The target is a kinase from Acinetobacter, possibly a single domain of it. The site lies mainly along a strand near its C-terminus and the neighbouring loops, and the binder is a 125-residue nanobody. All structures and binding effects described here come from computation, not from experiment.

Target sequence: MNFHINPDHYLQTAQGRIFSEASNRLAWQKCYADLQHYLSSSSAIRCIYLLVGAQGSGKTSWVKHKMQVQTDCIFFDAILVKKSERMPILQYAQQFDIPCVAVCLMTPLQQCLERNRQRPTDEIVNTAALRNVYHAYEQPTLDEGFTDILFITPELNVQ

Starting nanobody: EVQLVESGGGLVQAGGSLRLFCAASGFTSEIALTAWLRQAPGKRREWVAYINILDYTDYADSVRDRFTISRDNAKNTVSLQMNSLKPEDTAIYFCAAQAPGEVFSLSNPDSYSHWGQGTQVTVSS

Predicted complex (target, then binder):
Amino acid sequence: MNFHINPDHYLQTAQGRIFSEASNRLAWQKCYADLQHYLSSSSAIRCIYLLVGAQGSGKTSWVKHKMQVQTDCIFFDAILVKKSERMPILQYAQQFDIPCVAVCLMTPLQQCLERNRQRPTDEIVNTAALRNVYHAYEQPTLDEGFTDILFITPELNVQ
Amino acid sequence: EVQLVESGGGLVQAGGSLRLFCAASGFTSEIALTAWLRQAPGKRREWVAYINILDYTDYADSVRDRFTISRDNAKNTVSLQMNSLKPEDTAIYFCAAQAPGEVFSLSNPDSYSHWGQGTQVTVSS
């Protein structure tokens, strides 16, 4: 059984998706609680995939595809571009002796911006915020505690 | 199709330097990441360094601070500057590349879609 952890799962309301500092902080708290719950309540978890990339990079699409061909994994699908943001997840995994794999979405900025523009209106991220996230990227390294790093390159010039 | 050709290998005394070159030809716009790997006698092929399309680089711990990978887009070449060479650096060095739209794993040599034929580096004590 696979688990998909994403803060966006906690940001949806009847009036559409919300973006506030308080709601974002609560969504992240729930994501960490989900991670701890899945690790403590399931003996079958084989791996945690940490998705690393800006909005519009293709993280959720990759997760949905991978979940079709993989089982017994946790997919932490969030904005994890900084080492400090990844560290708590790696520390939880270490406590349960579960391997962590970084999944780096190498999508160029221009493509991220275009995909963001095409999102539903209530899900479009501010362009300046997206650029800030993109440029804050700190490449995952094995010395952070990952057992592997996957680089996902976009298909260029498709169609 | 992409073709990769290594050059610059040879015999060098311990403490010396060599610079390896990987020249790419063909549909080089299809290269998203270039890496160097090496295979010492009796050992498995191991990753040495990479440079990706965003110009990020990383190195295996055994060569960190001694080797530098760089790219010259005008010449479609990637180079590996190897300083302070040790006898344990003796190996066949391979250039490998990953095409766009592919998953590349640092720990799995089968993740690379294109390979050169290799160049020998021998470090004498």

Residues are numbered sequentially along each chain, not by an antibody scheme. In the starting model, CDR3 makes backbone-to-backbone hydrogen bonds with target Ile149, Phe151, Thr153 and Pro154. CDR2 meets target Met106, Tyr137 and Gln139, and all three CDRs touch target Phe151. Each variant is compared with the working design, the best so far, and all mutations are in the binder.

## Variant 1

Problem: What does Tyr56Arg/Ser107Thr, in CDR2 and CDR3, do to the starting design?

Solution: Predicted affinity rises, and this becomes the working design. Binder Arg56 lies against target Tyr137, as tyrosine did, but gives up target Gln139. Binder Thr107 keeps serine's hydrogen bonds to target Asp148 and, with its extra methyl group, adds packing against that residue and target Leu142. Either mutation, or both, may contribute.

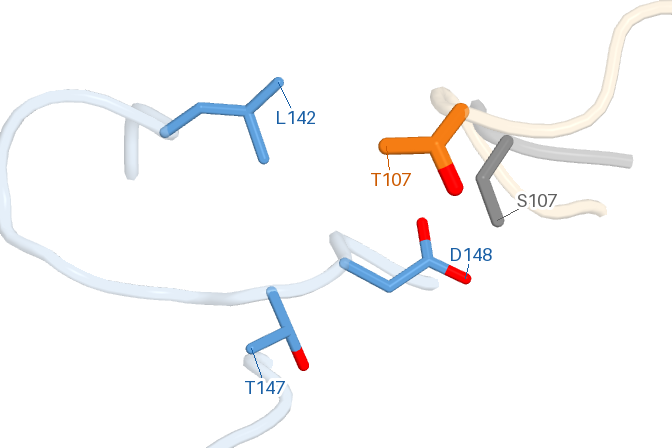
Ser107Thr, with the old side chain in gray, the new in orange, and target Leu142, Thr147 and Asp148 in blue. Only one of the repeated predictions is pictured each time, with dashes for its possible hydrogen bonds; the text goes by what most predictions agree on, which may be fewer bonds.

## Variant 2

Problem: How does Arg56Asp/Pro100Val, in the same two loops, fare?

Solution: It ranks lower and is dropped. Binder Arg56 rested on target Tyr137, while Pro100 only grazed target Thr153 and Pro154. The variant cannot be placed reliably, so its contacts are unknown. Reversing the charge or losing proline's rigidity could be responsible.

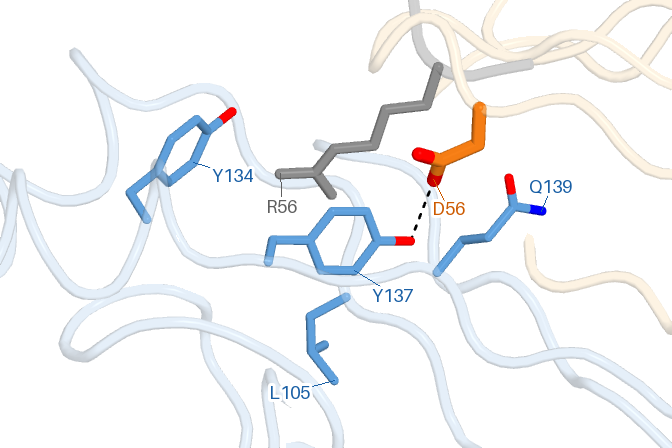
Arg56Asp beside target Tyr134, Tyr137 and Gln139.

## Variant 3

Problem: What follows from Gly101Leu in CDR3?

Solution: Predicted binding is greatly reduced, so glycine stays. Binder Gly101 hydrogen-bonded to target Thr153 through its backbone, and no dependable model of the leucine complex emerges. The loop probably needs glycine's small size or its unusual backbone angles here.

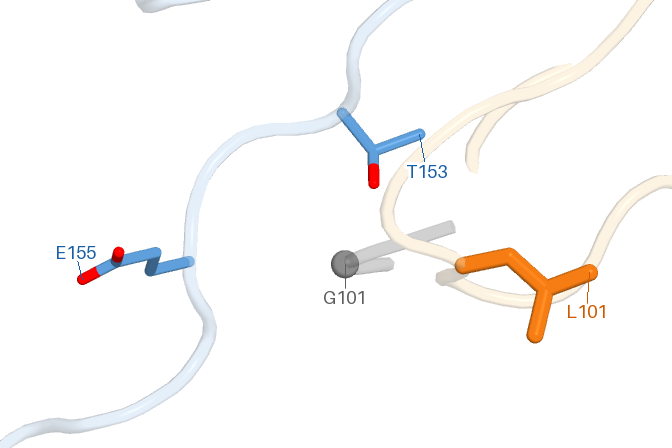
Gly101Leu near target Thr153 and Glu155.

## Variant 4

Problem: What is the effect of Asn52Thr in CDR2?

Solution: It is predicted to boost binding greatly and is carried forward. Binder Thr52 keeps asparagine's contact with target Met106 and also reaches target Phe151. Its methyl group plausibly suits these nonpolar neighbours better than an amide does. The gain comes although binder Gly101 loses a backbone bond to target Thr153, binder Val103 leaves target Leu150, and binder Asp61 nears the like-charged target Asp143.

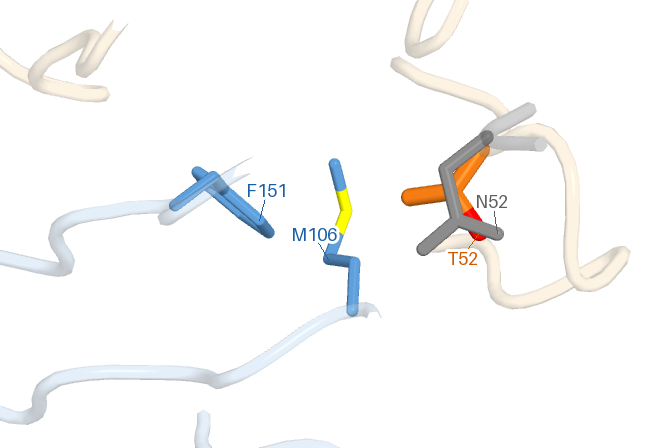
Asn52Thr with target Met106 and Phe151.

## Variant 5

Problem: How does the CDR3 combination Pro100Leu/Gly101Asn/Ser105Arg/Leu106Glu compare?

Solution: It ranks far lower and is discarded. The nanobody shifts on the target: binder Leu100 meets target Ile152 and Thr153, and binder Asn101 bonds to the backbone of target Phe151, where glycine held Thr153 and Pro154. Binder Arg105 turns a hydrogen bond with target Asp148 into a salt bridge, but binder Glu106 loses leucine's packing and backbone bond with target Ile149. Disturbed backbone pairing likely outweighs the new contacts, though no single mutation can be blamed.

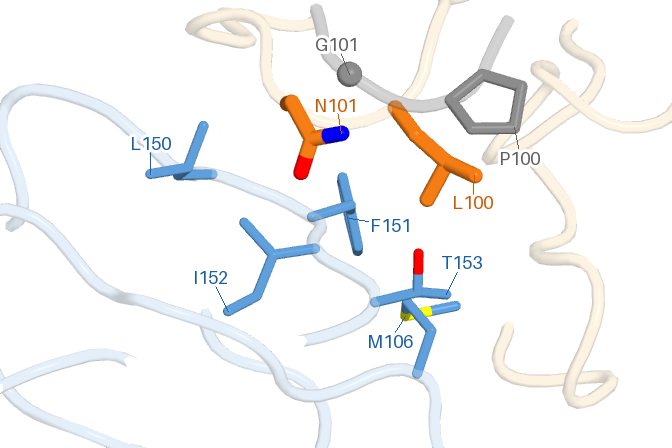
Gly101Asn and Pro100Leu near target Phe151, Ile152 and Thr153, with the old binder laid onto the new pose.

## Variant 6

Problem: What happens with Glu102Ser/Thr107Val in CDR3?

Solution: Predicted binding is essentially unchanged, and the working design stands. Binder residue 102 bonds to target Thr153 through its backbone, which serine does too. Binder Val107 preserves threonine's packing but loses the side-chain hydrogen bond to target Asp148, while binder Val103 regains target Leu150. These differences seem small or offsetting.

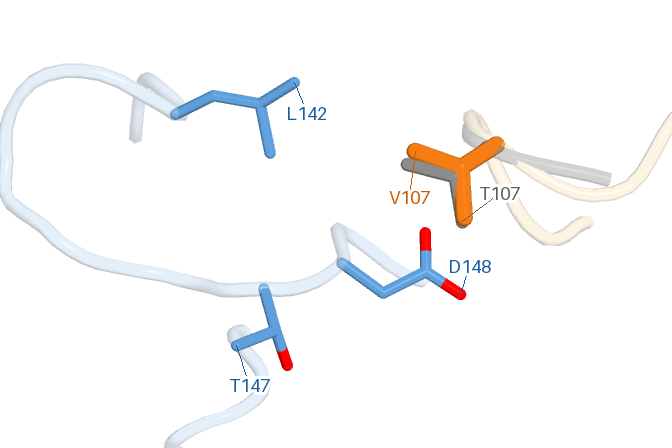
Thr107Val beside target Leu142, Thr147 and Asp148.

## Variant 7

Problem: Where does Asp58Leu, in CDR2, rank?

Solution: It ranks far lower and is not kept. Aspartate and leucine alike only brush target Pro140 and Thr141, so the contacts do not explain the loss.

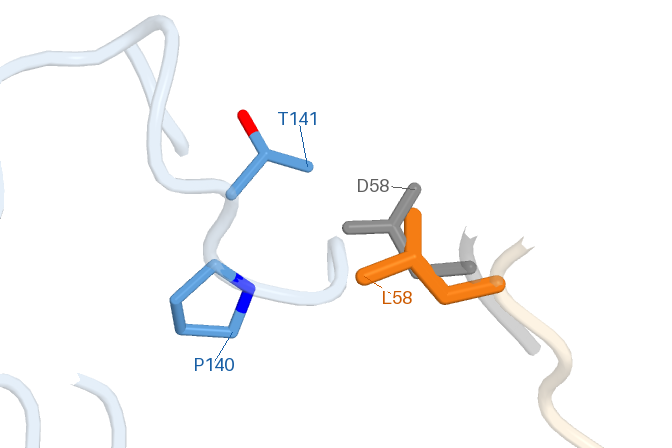
Asp58Leu near target Pro140 and Thr141.

## Variant 8

Problem: What comes of Thr52Asn/Ile53Phe/Arg56Tyr/Asp58Gly, all in CDR2?

Solution: Predicted affinity falls sharply, and the set is dropped. Binder Phe53 reaches target Pro108, Pro154 and Leu156, where isoleucine had no lasting contact. However, binder Asn52 loses target Phe151, and binder Leu106 loses contacts with target Leu142 and Asp148. Binder Tyr56 stays on target Tyr137, and Gly58 sits clear of the target. Undoing the favourable Asn52Thr plausibly explains part of the fall.

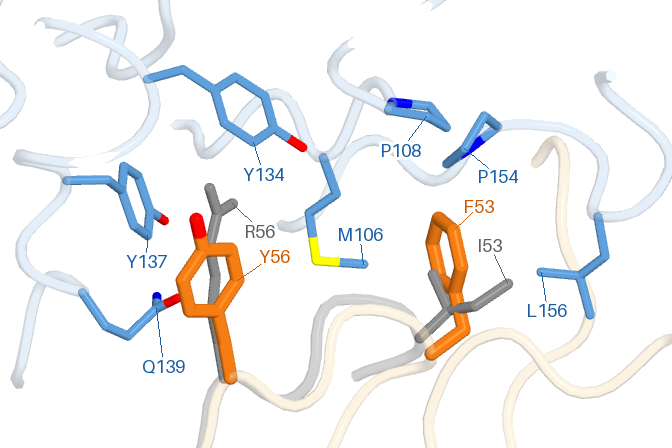
Arg56Tyr and Ile53Phe with target Pro108, Tyr137, Pro154 and Leu156.

## Variant 9

Problem: What does Thr107Val do on its own?

Solution: It ranks about level, so threonine remains. The similarly shaped valine still fits against target Leu142 and Asp148 and keeps the backbone bond to Asp148, while binder Glu102 gains a backbone bond with target Thr153. The hydrogen bond from threonine's hydroxyl appears dispensable.

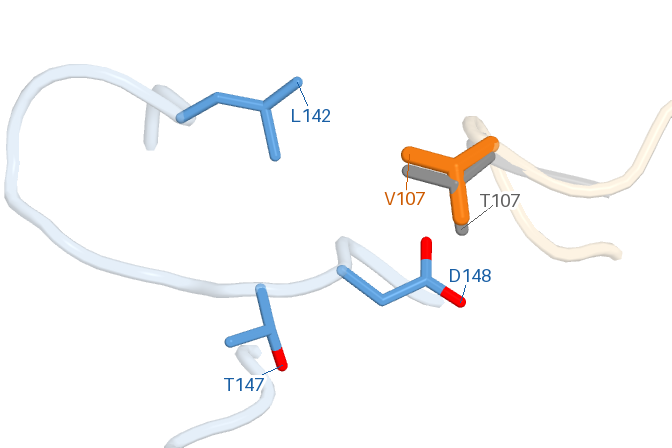
Thr107Val with target Leu142, Thr147 and Asp148.

## Variant 10

Problem: How does the CDR3 pair Ser105Arg/Thr107Val fare?

Solution: It is predicted to diminish binding greatly and is set aside. Binder Arg105 replaces serine's hydrogen bond to target Asp148 with a salt bridge and touches target Leu150. Binder Val107 lacks the hydroxyl bond and now also misses target Leu142. Since Thr107Val alone is neutral, arginine is the likely cause, perhaps because burying its charge costs more than the salt bridge returns.

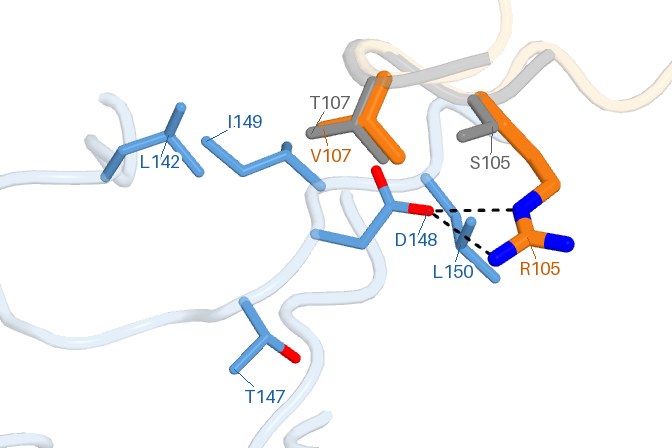
Thr107Val and Ser105Arg near target Leu142, Asp148 and Leu150.

## Variant 11

Problem: What results from Ile53Phe/Asp58Gly/Ala99Thr/Pro100Ala, across CDR2 and CDR3?

Solution: Predicted binding is improved, and all four enter the working design. Binder Phe53 covers target Met106, Pro108 and Pro154, a nonpolar patch that isoleucine did not engage. Binder Ala100 settles against target Leu156, which proline only skimmed, and binder Glu102 gains a backbone bond with target Thr153. Binder positions 58 and 99 have little or no contact before or after. Added nonpolar packing is a reasonable explanation, though no mutation is tested alone.

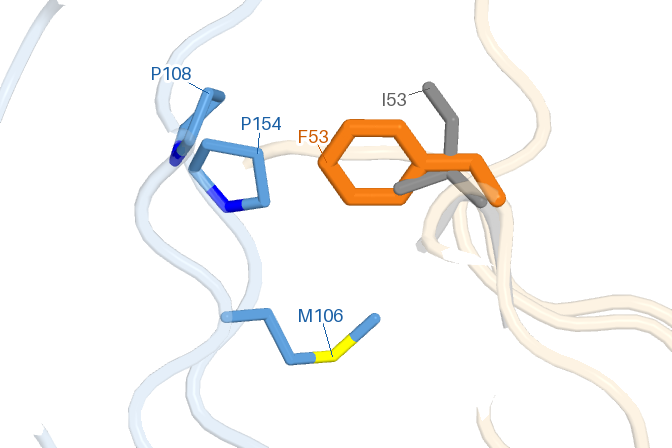
Ile53Phe with target Met106, Pro108 and Pro154.

## Variant 12

Problem: What is the effect of Arg56Tyr alone, restoring the starting residue?

Solution: Predicted affinity falls, so arginine stays. Both side chains lie against target Tyr137, leaving the difference unexplained by contacts alone. One possibility is that arginine's positive charge interacts favourably with the aromatic ring, which would also fit variants 1 and 2.

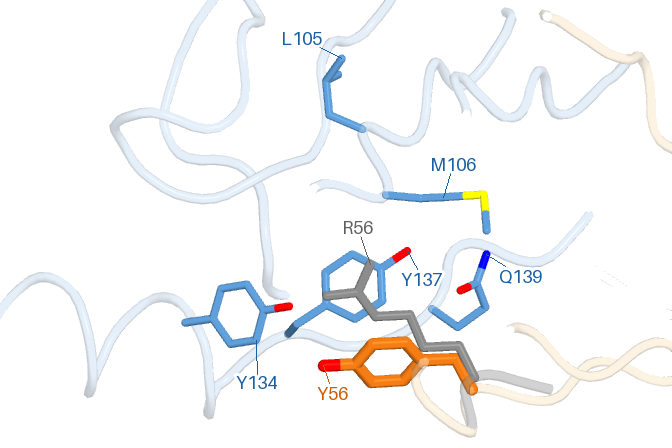
Arg56Tyr beside target Tyr134, Tyr137 and Gln139.

## Variant 13

Problem: How does Tyr50Leu/Glu102His/Phe104Met/Leu106Phe, in CDR2 and CDR3, compare?

Solution: It ranks far lower and is discarded. Binder Tyr50, Phe104 and Leu106 all pressed against target Phe151, while binder Glu102 held target Thr153 through its backbone. The new complex is too uncertain to read, but reshaping three side chains around one ring probably spoils their fit.

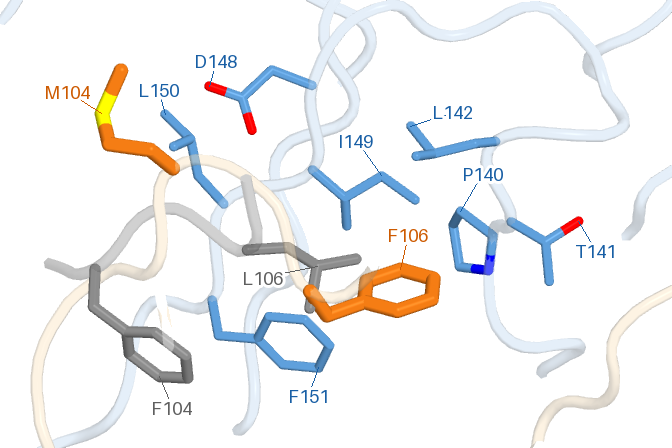
Leu106Phe and Phe104Met near target Leu142, Ile149 and Phe151.

## Variant 14

Problem: What does Glu102Ser do by itself?

Solution: Predicted binding is about unchanged, and the mutation is not adopted. Both hydrogen bonds to target Thr153 persist. They use the binder's backbone, which likely explains why glutamate's length and charge can be spared.

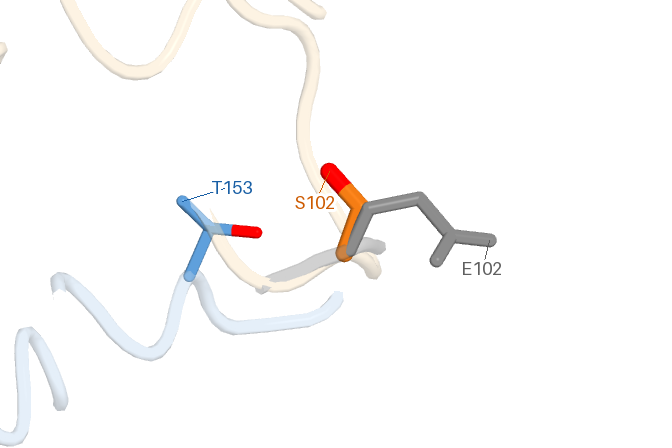
Glu102Ser beside target Thr153.

## Variant 15

Problem: What follows from Glu102Gly/Ser105Tyr in CDR3?

Solution: It ranks higher and becomes the working design. Binder Gly102 retains the backbone bonds to target Thr153, and binder Thr99 adds another. Binder Tyr105 trades serine's hydrogen bond for packing against target Asp148 and Leu150. A broad, uncharged ring may suit this surface better than serine or arginine, although glycine's flexibility could also contribute.

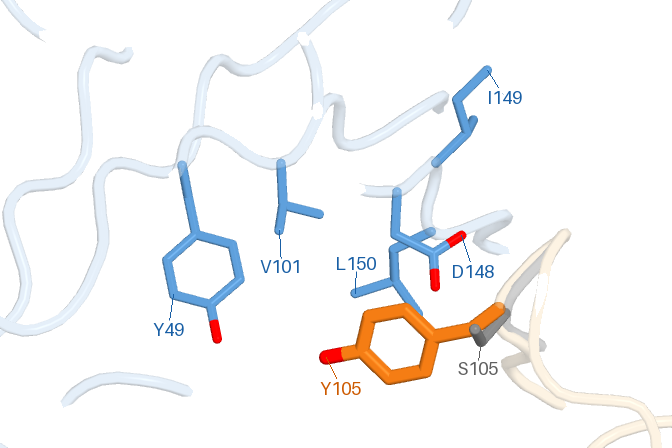
Ser105Tyr with target Tyr49, Asp148 and Leu150.

## Variant 16

Problem: What happens with Ser29Arg in CDR1?

Solution: Predicted affinity holds roughly steady, and serine is kept. Binder Ser29 lightly touched target Leu156 and Asn157, whereas arginine reaches target Val158. This end of the target chain may be too mobile or exposed for the contact to matter much.

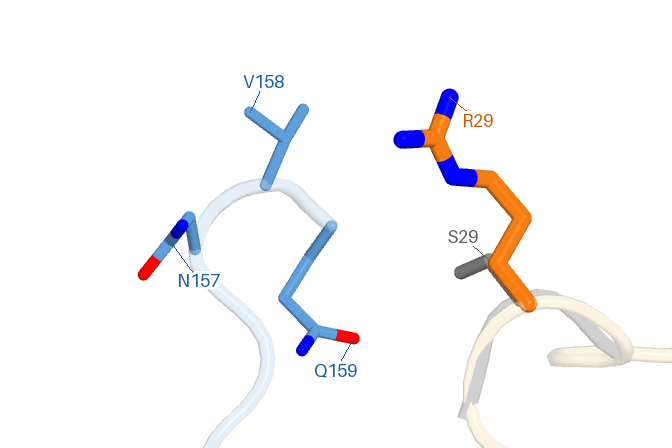
Ser29Arg near target Asn157, Val158 and Gln159.

## Variant 17

Problem: Where does Tyr50Arg/Phe104Leu, in CDR2 and CDR3, rank?

Solution: It ranks far lower and is rejected. Both new side chains still touch target Phe151, but binder Arg50 lacks tyrosine's hydrogen bond to target Gln139, and binder Leu104 no longer reaches target Thr153. Binder Trp47 and Leu54 also lose target Leu142 and Met106, respectively. As in variant 13, one or both aromatic rings seem important to the fit.

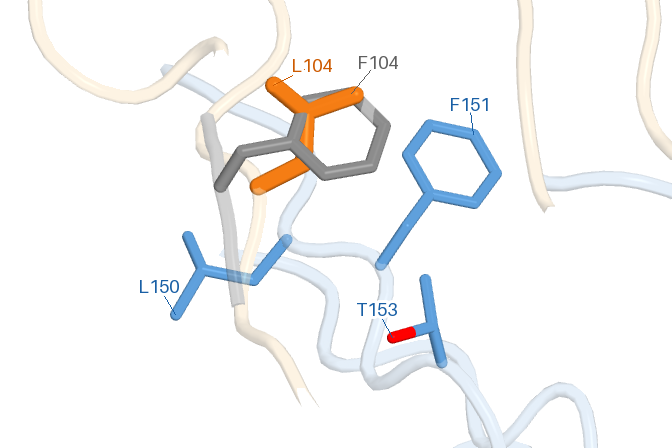
Phe104Leu with target Leu150, Phe151 and Thr153.

## Variant 18

Problem: What comes of Thr52Leu/Arg56Phe/Val103Trp/Thr107Leu, spanning CDR2 and CDR3?

Solution: Predicted binding is reduced, and the working design stands. Binder Leu52 and Phe56 keep target Met106 and Tyr137, respectively. Binder Trp103 contacts target Leu150 instead of Ile152, and binder Leu107 gains target Leu142 but loses the hydroxyl bond to target Asp148. Binder Leu33, Trp47 and Phe53 also lose packing, suggesting that the added bulk unsettles the wider interface.

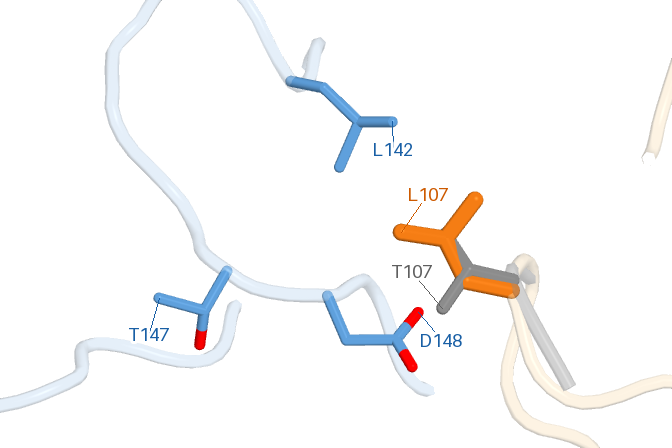
Thr107Leu beside target Leu142, Thr147 and Asp148.

## What this target wants

The best design is variant 15, which ranks far higher than the start and carries Asn52Thr/Ile53Phe/Tyr56Arg/Asp58Gly/Ala99Thr/Pro100Ala/Glu102Gly/Ser105Tyr/Ser107Thr.

Final sequence: EVQLVESGGGLVQAGGSLRLFCAASGFTSEIALTAWLRQAPGKRREWVAYITFLDRTGYADSVRDRFTISRDNAKNTVSLQMNSLKPEDTAIYFCAAQTAGGVFYLTNPDSYSHWGQGTQVTVSS

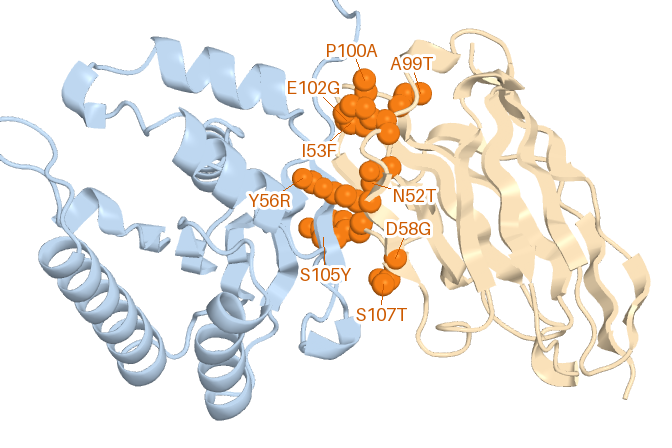
The final complex, with the target pale blue, the binder pale orange and side chains that differ from the start as orange spheres.

The predictions favour a CDR3 whose backbone hydrogen-bonds along target Asp148 to Pro154, with glycine at binder position 101. They also favour enclosing target Phe151 with aromatic and nonpolar side chains: binder Leu33, Tyr50, Phe104 and Leu106, with Tyr50 also bonding to target Gln139.

In CDR2, single mutations support threonine at 52, beside target Met106, and arginine at 56, against target Tyr137. Aromatic rings at binder 53, over target Pro108 and Pro154, and at binder 105, over target Leu150, are favoured too, though only tested in combinations. Binder position 102 accepts glutamate, serine or glycine, and 107 accepts threonine or valine.

The predictions argue against leucine at binder 58 or 101, arginine at 105, replacing Tyr50 and Phe104 together, and adding bulk at several contact positions at once. A new salt bridge or nonpolar contact seems worth little if the backbone pairing or surrounding packing suffers.